The target is the bacterial UPF0102 protein GEV06_00765.

Target sequence: MAADPRGTLGESGEILACRELVRHGYAILERRYRTRGGEIDIVAEHRRTIVFVEVKTRRTVSFGQPAEAVTWIKRRRLRAMARDYLSHRRLGDRACRFDVVTVLWPVGQRPTIEIIENAFEADAW

Starting nanobody, numbered sequentially along the chain: QVQLQESGGGLVQAGGSLKLSCTASGLEFSINGMGWFRQIARKKREFVASISPDGSTINYLDSVKGRFIISRDDAKNTLYLQMNSLKPEDTAVYYCAAGYVVRYGFREDQVDYWGQGTQVTVSS

Folding the sequences together gives this model.
């Protein structure tokens, strides 16, 4: 079977992302960290770096909305939430980065999971 | 298919002890954080204890700290909860839980897999 039927009902892209991250030496610190400005999907630690992870689950390679406009708004919000997290957990002196995990999960096929390290470059911290 | 099966519940007098077990199948046990929740009749489930995959981070509900001991045996894919000095207030259905988050607590909405539950009843 190319895809686990439970993966669409019982397992989410976020669960698959967590599993893949742990297999690559990430320690999951928080999931669905909520702030007034939104929610961070996953916060992890990898080689002493605090990593903020966005999970993107898709059925196909997407060519949808203008990526730059959505990306910049989302990146700014994520950075604000990351600063909130670092302050809340007293981790403000730690190195941090933003990773993306893509879960490409075509109907009836096995998912493909990719970890993209440093997916967002620092603008103004 | 992930299954978590609890055992070891039952009736015990106040001050007594019970040891709960939870055997996992269909799960990469060694990479999951594990924990226990309990539900008093018609109330929300509450966190009881959690243990990280490598066993280095353990958290307890304040009211059970010092009385309950969580442990794991990765070779047997089994989670344990040793419950000592039991009180009537500990009467609840106890649930095994698995997930990928254990450092800063183990919220109910962060649990990925649940067991069926085992009843613990502490008589006065």
């Amino acid at each position: 079977m190319a895809a686990d039927p439970r993966g669409t009902l019982g397992e989410s892209g976020e669960i698959l992302a967590c599993r893949e991250l742990v297999r690559h030496g990430y320690a999951i610190l928080e999931r669905r960290y909520r702030t007034r400005g939104g929610e961070i999907d996953i916060v992890a630690e990898h080689r002493r770096t605090i990593v903020f992870v966005e999970v993107k689950t898709r059925r196909t390679v997407s060519f949808g909305q203008p990526a730059e406009a959505v990306t910049w708004i989302k990146r700014r919000r994520l950075r604000a939430m990351a600063r909130d997290y670092l302050s809340h957990r007293r981790l403000g002196d730690r190195a941090c980065r933003f990773d993306v995990v893509t879960v490409l999960w075509p109907v009836g096929q096995r998912p493909t999971i990719e970890i993209i390290e440093n997916a967002f470059e620092a603008d103004a911290w | 298919q992930v299954q978590l099966q609890e055992s070891g519940g039952g009736l015990v007098q106040a001050g007594g002890s019970l040891k709960l077990s939870c055997t996992a199948s269909g799960l990469e046990f060694s990479i999951n954080g594990m924990g226990w929740f309990r539900q008093i009749a018609r109330k929300k489930r509450e966190f009881v204890a959690s243990i990280s995959p490598d066993g280095s981070t353990i958290n307890y509900l304040d009211s059970v700290k010092g009385r309950f001991i969580i442990s794991r045996d990765d070779a047997k894919n089994t989670l344990y909860l040793q419950m000592n000095s039991l009180k009537p207030e500990d009467t609840a259905v106890y649930y095994c839980a698995a997930g990928y988050v254990v450092r800063y607590g183990f919220r109910e909405d962060q649990v990925d897999y649940w067991g069926q539950g085992t009843q613990v009843t502490v008589s006065s």

All structures and outcomes here come from computation, and none reflects a measured affinity.

The first trial is R103K+D109R+Y113R, and we'd expect it to bind more weakly than the starting design. In that design, CDR3 rests Arg103 against the target's Leu29, pairs Asp109 with its Arg34, and just grazes its Ile15 with Tyr113. The variant cannot be placed reliably, so there are no new contacts to inspect. Turning the partner of Arg34 into another arginine plausibly swaps attraction for repulsion, though any of the three mutations could contribute.

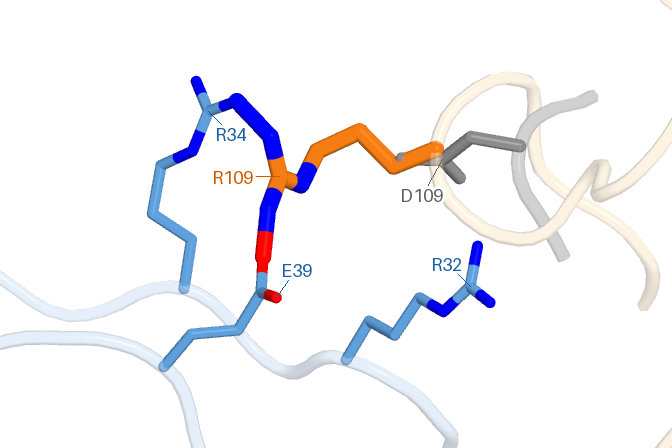
D109R near the target's Arg32, Arg34 and Glu39, with the old side chain in gray, the new one in orange and target residues in blue. These views use one predicted model apiece and draw its polar contacts as dashes; some don't hold up in repeat predictions, and the text doesn't count them.

Next comes G99S+Q110E+D112A, which is predicted to stabilize binding greatly. In CDR3, Glu110 keeps the glutamine's hydrogen bond to the backbone of the target's Arg31, adds another through its own backbone, and lies against that residue, despite the target's acidic Glu30 nearby. Ala112 gives up a salt bridge to Arg31 but still touches Ile15, while position 99 stays out of contact. The binder's Val102 now meets the target's Ala27 and bonds backbone to backbone with Ile28, and its Arg107 pairs with Glu30. The whole loop seems better seated along the target's strand, and this variant becomes the current lead.

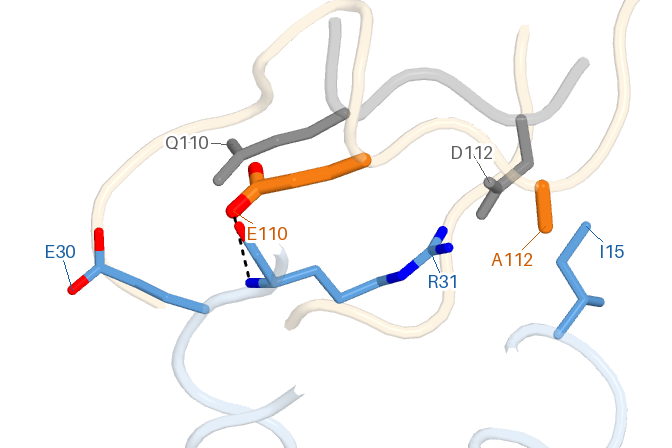
Q110E and D112A with the target's Ile15, Glu30 and Arg31.

Judged against the current lead, I31D has a firmer predicted hold. This CDR1 residue leans on the target's helical Val22 as either isoleucine or aspartate, so the contacts don't explain the gain. An acid may suit a helix that also carries Arg19 and Arg23, although no salt bridge forms. The mutation is carried forward.

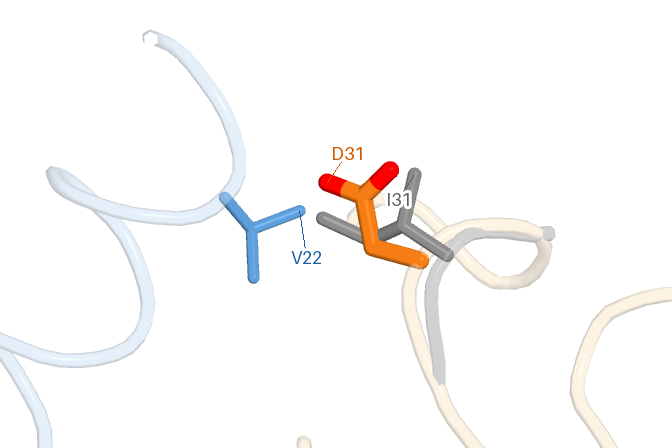
I31D beside the target's Val22.

For Y100F+V102I+R107K, we'd expect weaker binding than the current lead's. Phe100 covers the same helical patch as the tyrosine, the target's Cys18, Arg19 and Val22, and also reaches Ile28. Lys107 preserves the salt bridge to Glu30 but sits near the target's Arg89, and the binder's Tyr113 gains a hydrogen bond to Glu11. Ile102, however, loses both the Ala27 contact and the backbone bond to Ile28. That lost strand pairing is my main suspect.

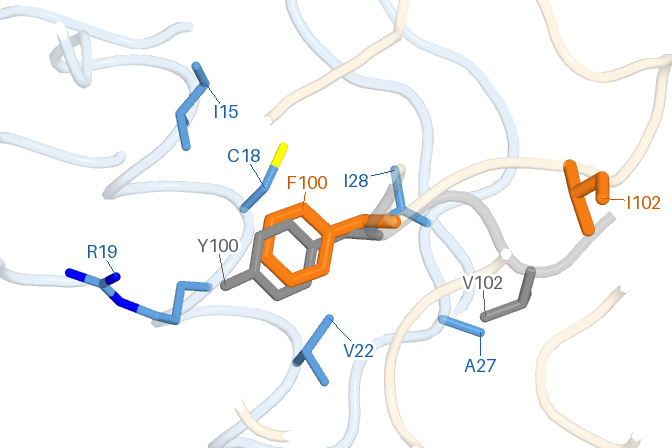
Y100F and V102I with the target's Ile15, Cys18, Arg19, Val22, Ala27 and Ile28.

The verdict on V101S+R103K+A112D is that it strongly destabilizes predicted binding. In the current lead, Val101 sits against the target's Glu30 and Arg31, Arg103 hydrogen-bonds to the backbone of Leu29, and Ala112 touches Ile15. The variant has no dependable placement. Making two small nonpolar contacts polar could be costly, but this trial cannot apportion blame.

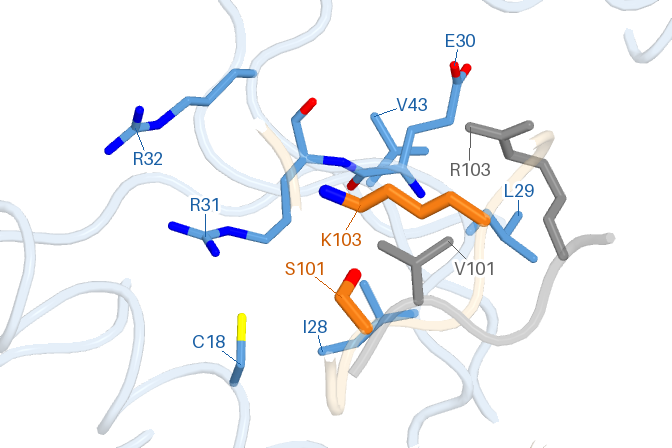
R103K and V101S laid onto the earlier design's pose, near the target's Ile28, Leu29, Glu30 and Arg31.

With E28D+G33A+D109Y, the modelled grip is firmer than the current lead's. Neither CDR1 position, 28 or 33, makes lasting contact before or after. Tyr109 trades the aspartate's salt bridge with the target's Arg34 for contact with Arg32, and an aromatic ring is generally a good partner for arginine. Meanwhile the binder's Arg107 loses a hydrogen bond to the target's Arg31 backbone and comes near Arg89. The tyrosine is the visible candidate for the gain, but indirect CDR1 effects remain possible. All three mutations enter the current lead.

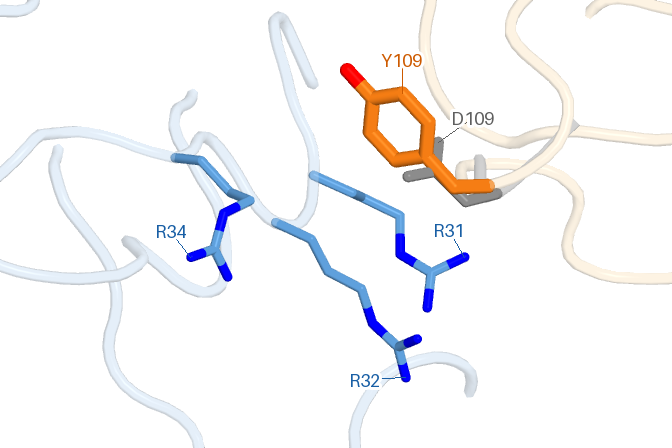
D109Y with the target's Arg31, Arg32 and Arg34.

We'd expect V101F+R103G+Y113R to bind far more weakly than the current lead, and the model finds no convincing arrangement for it. Phenylalanine puts a large ring where valine fits against the target's Glu30 and Arg31. Glycine removes the side chain with which Arg103 now touches Leu29 and pairs with the target's Glu45. Arg113 brings a charge to where tyrosine rests on Ile15. Each is a plausible liability.

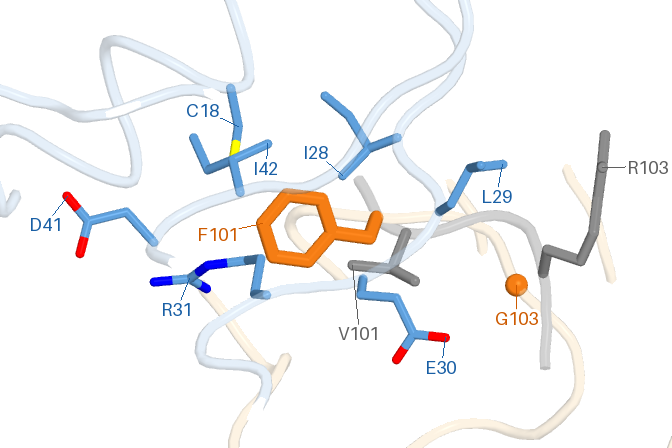
V101F and R103G laid onto the earlier design's pose, near the target's Ile28, Leu29, Glu30 and Arg31.

A112D on its own is predicted to be strongly destabilizing. Restoring the original aspartate keeps the contact with the target's Ile15 and recovers the salt bridge to Arg31, and the binder's Tyr113 gains a hydrogen bond to Glu11. Yet the binder's Glu110 loses the bond from its backbone to Arg31. I infer that a larger, charged group beside Ile15 disturbs the loop's fit by more than the ion pair repays. It also suggests that D112A contributed to the earlier gain.

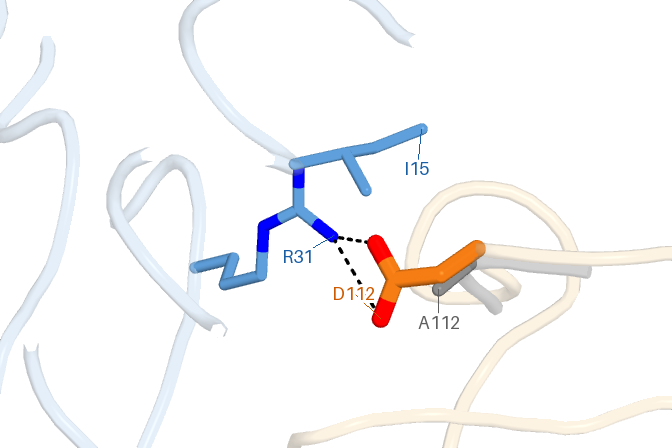
A112D with the target's Ile15 and Arg31.

Set against the current lead, V101I+R107K+E110Q holds the target much more loosely in the prediction. Ile101 extends the valine's contacts to the target's Ile28 and Leu29. Gln110 replaces an uneasy proximity to Glu30 with a hydrogen bond and keeps its bonds to Arg31, though it no longer lies against that residue. Lys107 loses the salt bridge to Glu30 and leaves the interface. Some of this looks favorable locally, but the combination evidently costs more than it gains.

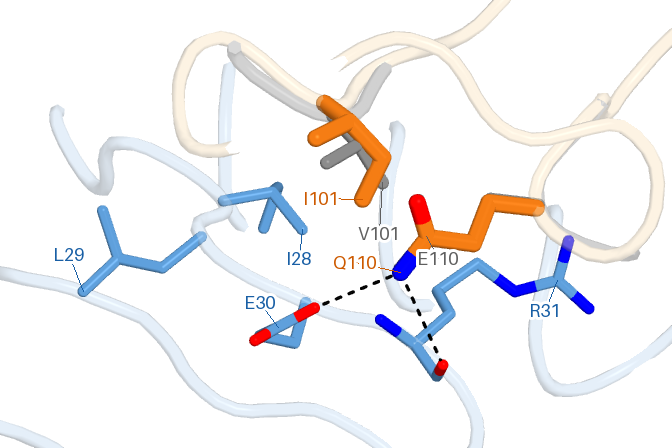
V101I and E110Q with the target's Ile28, Leu29, Glu30 and Arg31.

For Y100L+V101M+A112Y, binding should be far weaker than the current lead's, and the predicted complex is too uncertain to read. Leucine takes the aromatic ring away from the target's Cys18, Arg19 and Val22. Methionine and tyrosine add bulk where compact residues meet Glu30 and Arg31 on the strand and Ile15 on the helix. All three are largely hydrophobic, so shape may be the trouble.

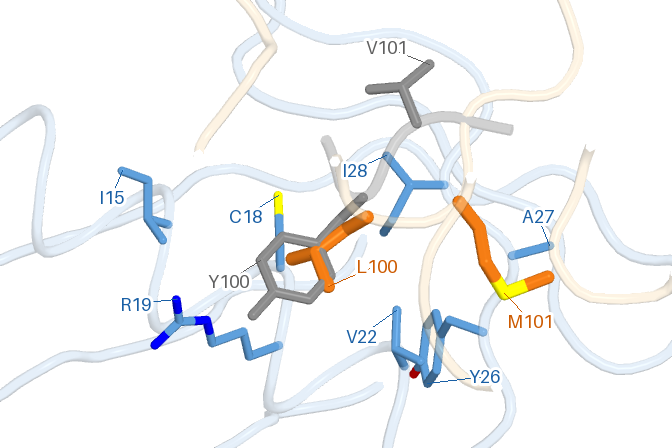
Y100L and V101M with the target's Ile15, Cys18, Arg19, Val22 and Ile28.

V101S alone comes out as strongly destabilizing for predicted binding. Valine nestles against the target's Glu30 and Arg31, whereas the serine variant cannot be positioned with any assurance. Although both target residues are charged, their side chains have nonpolar stems, and serine is probably too small and polar to cover that surface.

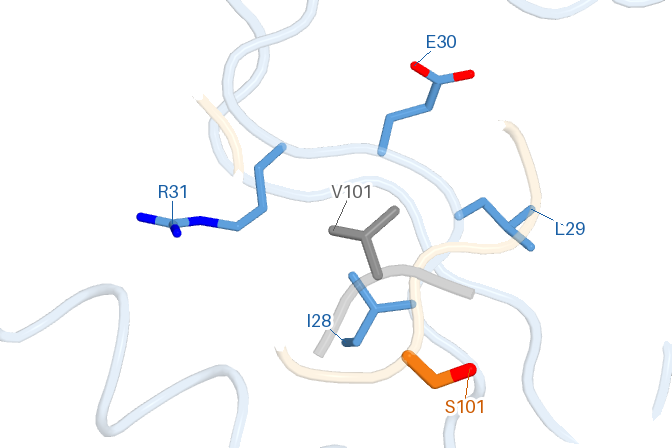
V101S laid onto the earlier design's pose, with the target's Ile28, Leu29, Glu30 and Arg31.

With V101I alone, the computed hold is much looser than the current lead's. Isoleucine keeps the contacts with the target's Glu30 and Arg31 and adds Ile28 and Leu29, so contacts alone don't account for the drop. Perhaps the extra carbon crowds the loop against the strand. Taken with serine, and with the combinations containing phenylalanine and methionine, this suggests a site closely matched to valine.

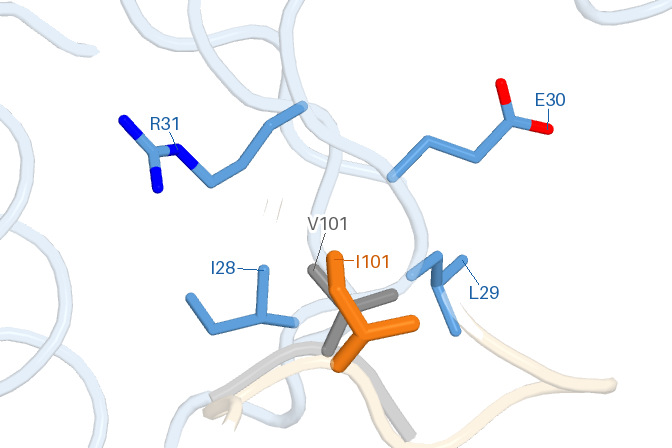
V101I with the target's Ile28, Leu29, Glu30 and Arg31.

We'd expect D31M+Y104F+R107K to bind more weakly than the current lead. Met31 spreads from the target's Val22 onto Arg19 and Arg23, but the nanobody sits differently. Phe104 abandons the tyrosine's place against Glu30 and Arg89, Lys107 no longer pairs with Glu30, and the binder's Arg103 loses Glu45. Broader CDR1 contact apparently does not compensate for releasing this stretch of CDR3.

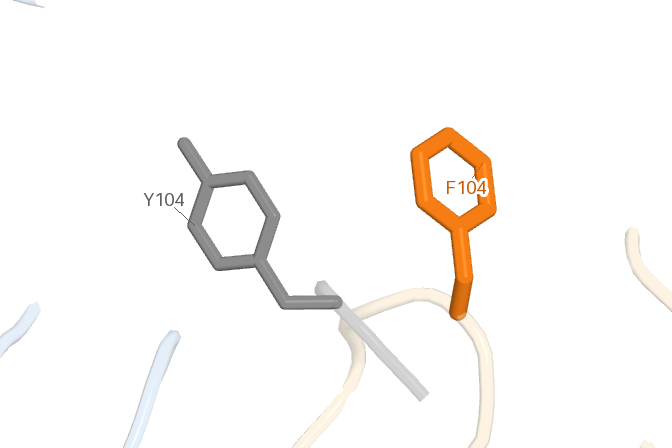
Y104F, with the old binder laid onto the new pose and no target residue close enough to draw.

The single mutation Y104R is predicted to destabilize binding. Tyrosine lies against the target's Glu30 and Arg89, and one might imagine arginine pairing with the glutamate. Instead it makes no lasting contact, the nanobody moves, and its Arg107 loses Glu30 too. Repulsion from Arg89 may contribute, but the losses with phenylalanine present hint that tyrosine's particular ring and hydroxyl help seat this segment.

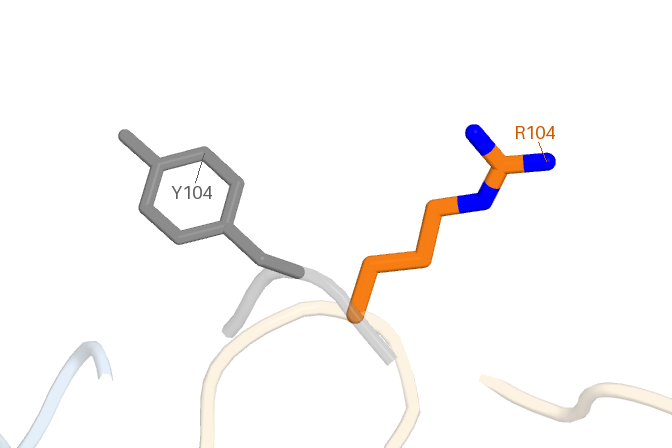
Y104R, with the old binder laid onto the new pose and no target residue near enough to show.

Compared with the current lead, A112L has a far looser modelled grip. Alanine touches the target's Ile15, and leucine would seem a natural partner for it, yet no trustworthy complex emerges. Since charged aspartate and nonpolar leucine each do badly alone, as does the combination containing tyrosine, limited room is the simplest inference.

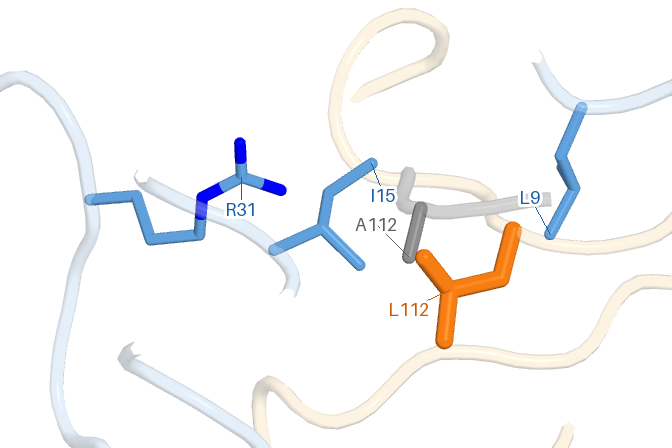
A112L with the target's Leu9, Ile15 and Arg31.

For Y104L+R107L+Y109H, we'd expect binding to fall below the current lead's. His109 keeps the tyrosine's contact with the target's Arg32 and adds a hydrogen bond to the Arg31 backbone. Neither leucine stays on the target, however, so their predecessors' contacts with Glu30 and Arg89 vanish. The nanobody repositions, its Arg103 loses Glu45, and its Glu110 backbone lets go of Arg31. Purely nonpolar side chains seem poorly suited to this charged patch.

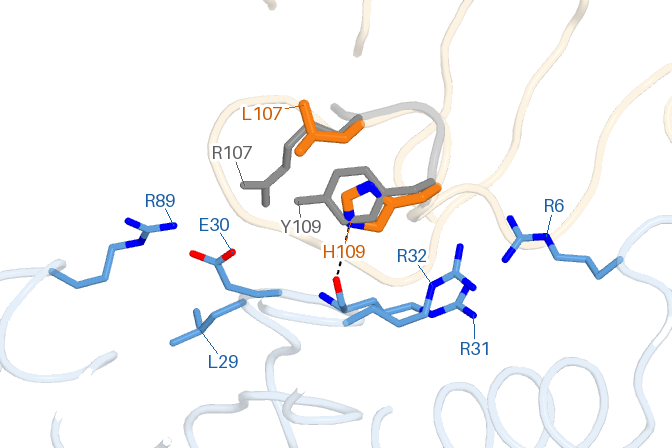
Y109H and R107L with the target's Leu29, Glu30, Arg31, Arg32 and Arg89.

Y104F+R107F+E110D is predicted to destabilize binding severely. Here Phe104 stays against the target's Glu30 and Arg89 and adds Leu29, but Phe107 cannot replace the salt bridge and falls away. The shorter Asp110 keeps only the bond from its backbone to Arg31. As the binder shifts, its Tyr113 gains a hydrogen bond to Glu11, while Val101 loses Glu30, Arg103 loses Glu45 and Tyr109 loses Arg32. The contacts along CDR3 appear to depend on one another.

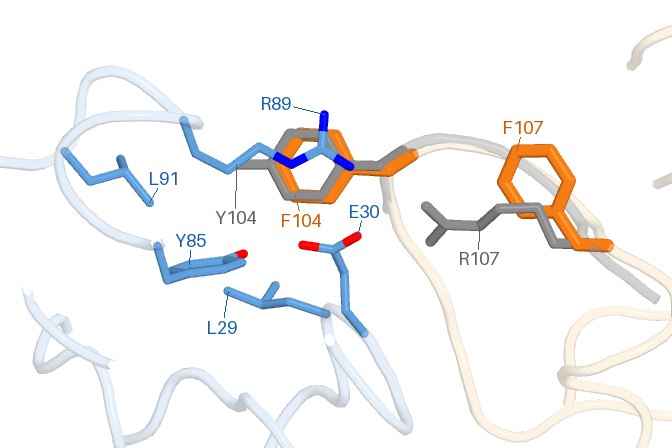
Y104F and R107F with the target's Leu29, Glu30, Tyr85, Arg89 and Leu91.

The best design overall is the one from the sixth trial, carrying E28D+I31D+G33A+G99S+D109Y+Q110E+D112A. It is predicted to bind far better than the starting nanobody, with a confidently modelled interface.

Final sequence: QVQLQESGGGLVQAGGSLKLSCTASGLDFSDNAMGWFRQIARKKREFVASISPDGSTINYLDSVKGRFIISRDDAKNTLYLQMNSLKPEDTAVYYCAASYVVRYGFREYEVAYWGQGTQVTVSS

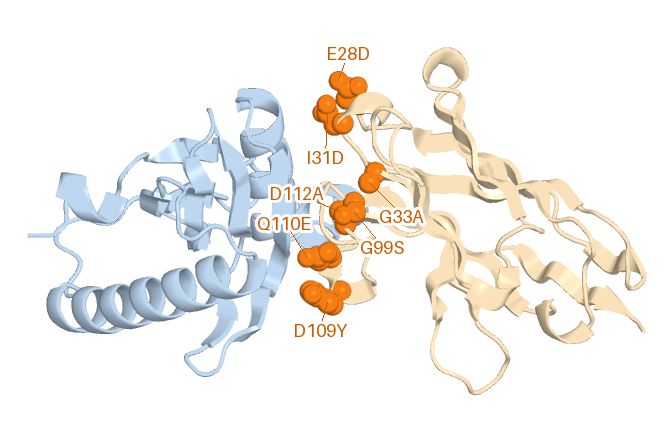
The final complex, with the target in pale blue, the binder in pale orange and side chains that differ from the start as orange spheres.

The predictions favor a CDR3 fitted closely along the target's strand from Ala27 to Arg32 and against the neighboring helix. The clearest preferences are for the binder's Val101 against Glu30 and Arg31, and its tiny Ala112 against Ile15. Single mutations also support Tyr104 against Glu30 and Arg89, and aspartate over isoleucine at binder position 31, beside Val22.

The other preferences rest on combined mutations and are less certain. On the binder, they are aromatic Tyr100 over Cys18, Arg19 and Val22, Val102 pairing its backbone with Ile28, and Tyr113 on Ile15. The long basic side chains of Arg103 and Arg107 reach the target's Glu45 and Glu30, while Tyr109 covers Arg32 and Glu110 hydrogen-bonds with Arg31.

The predictions disfavor extra bulk at binder positions 101 and 112, polar replacements there, arginine at 104, and combinations that pull the 103–107 segment off its charged partners. An added contact or salt bridge is a poor bargain when it appears to unsettle the rest of the loop.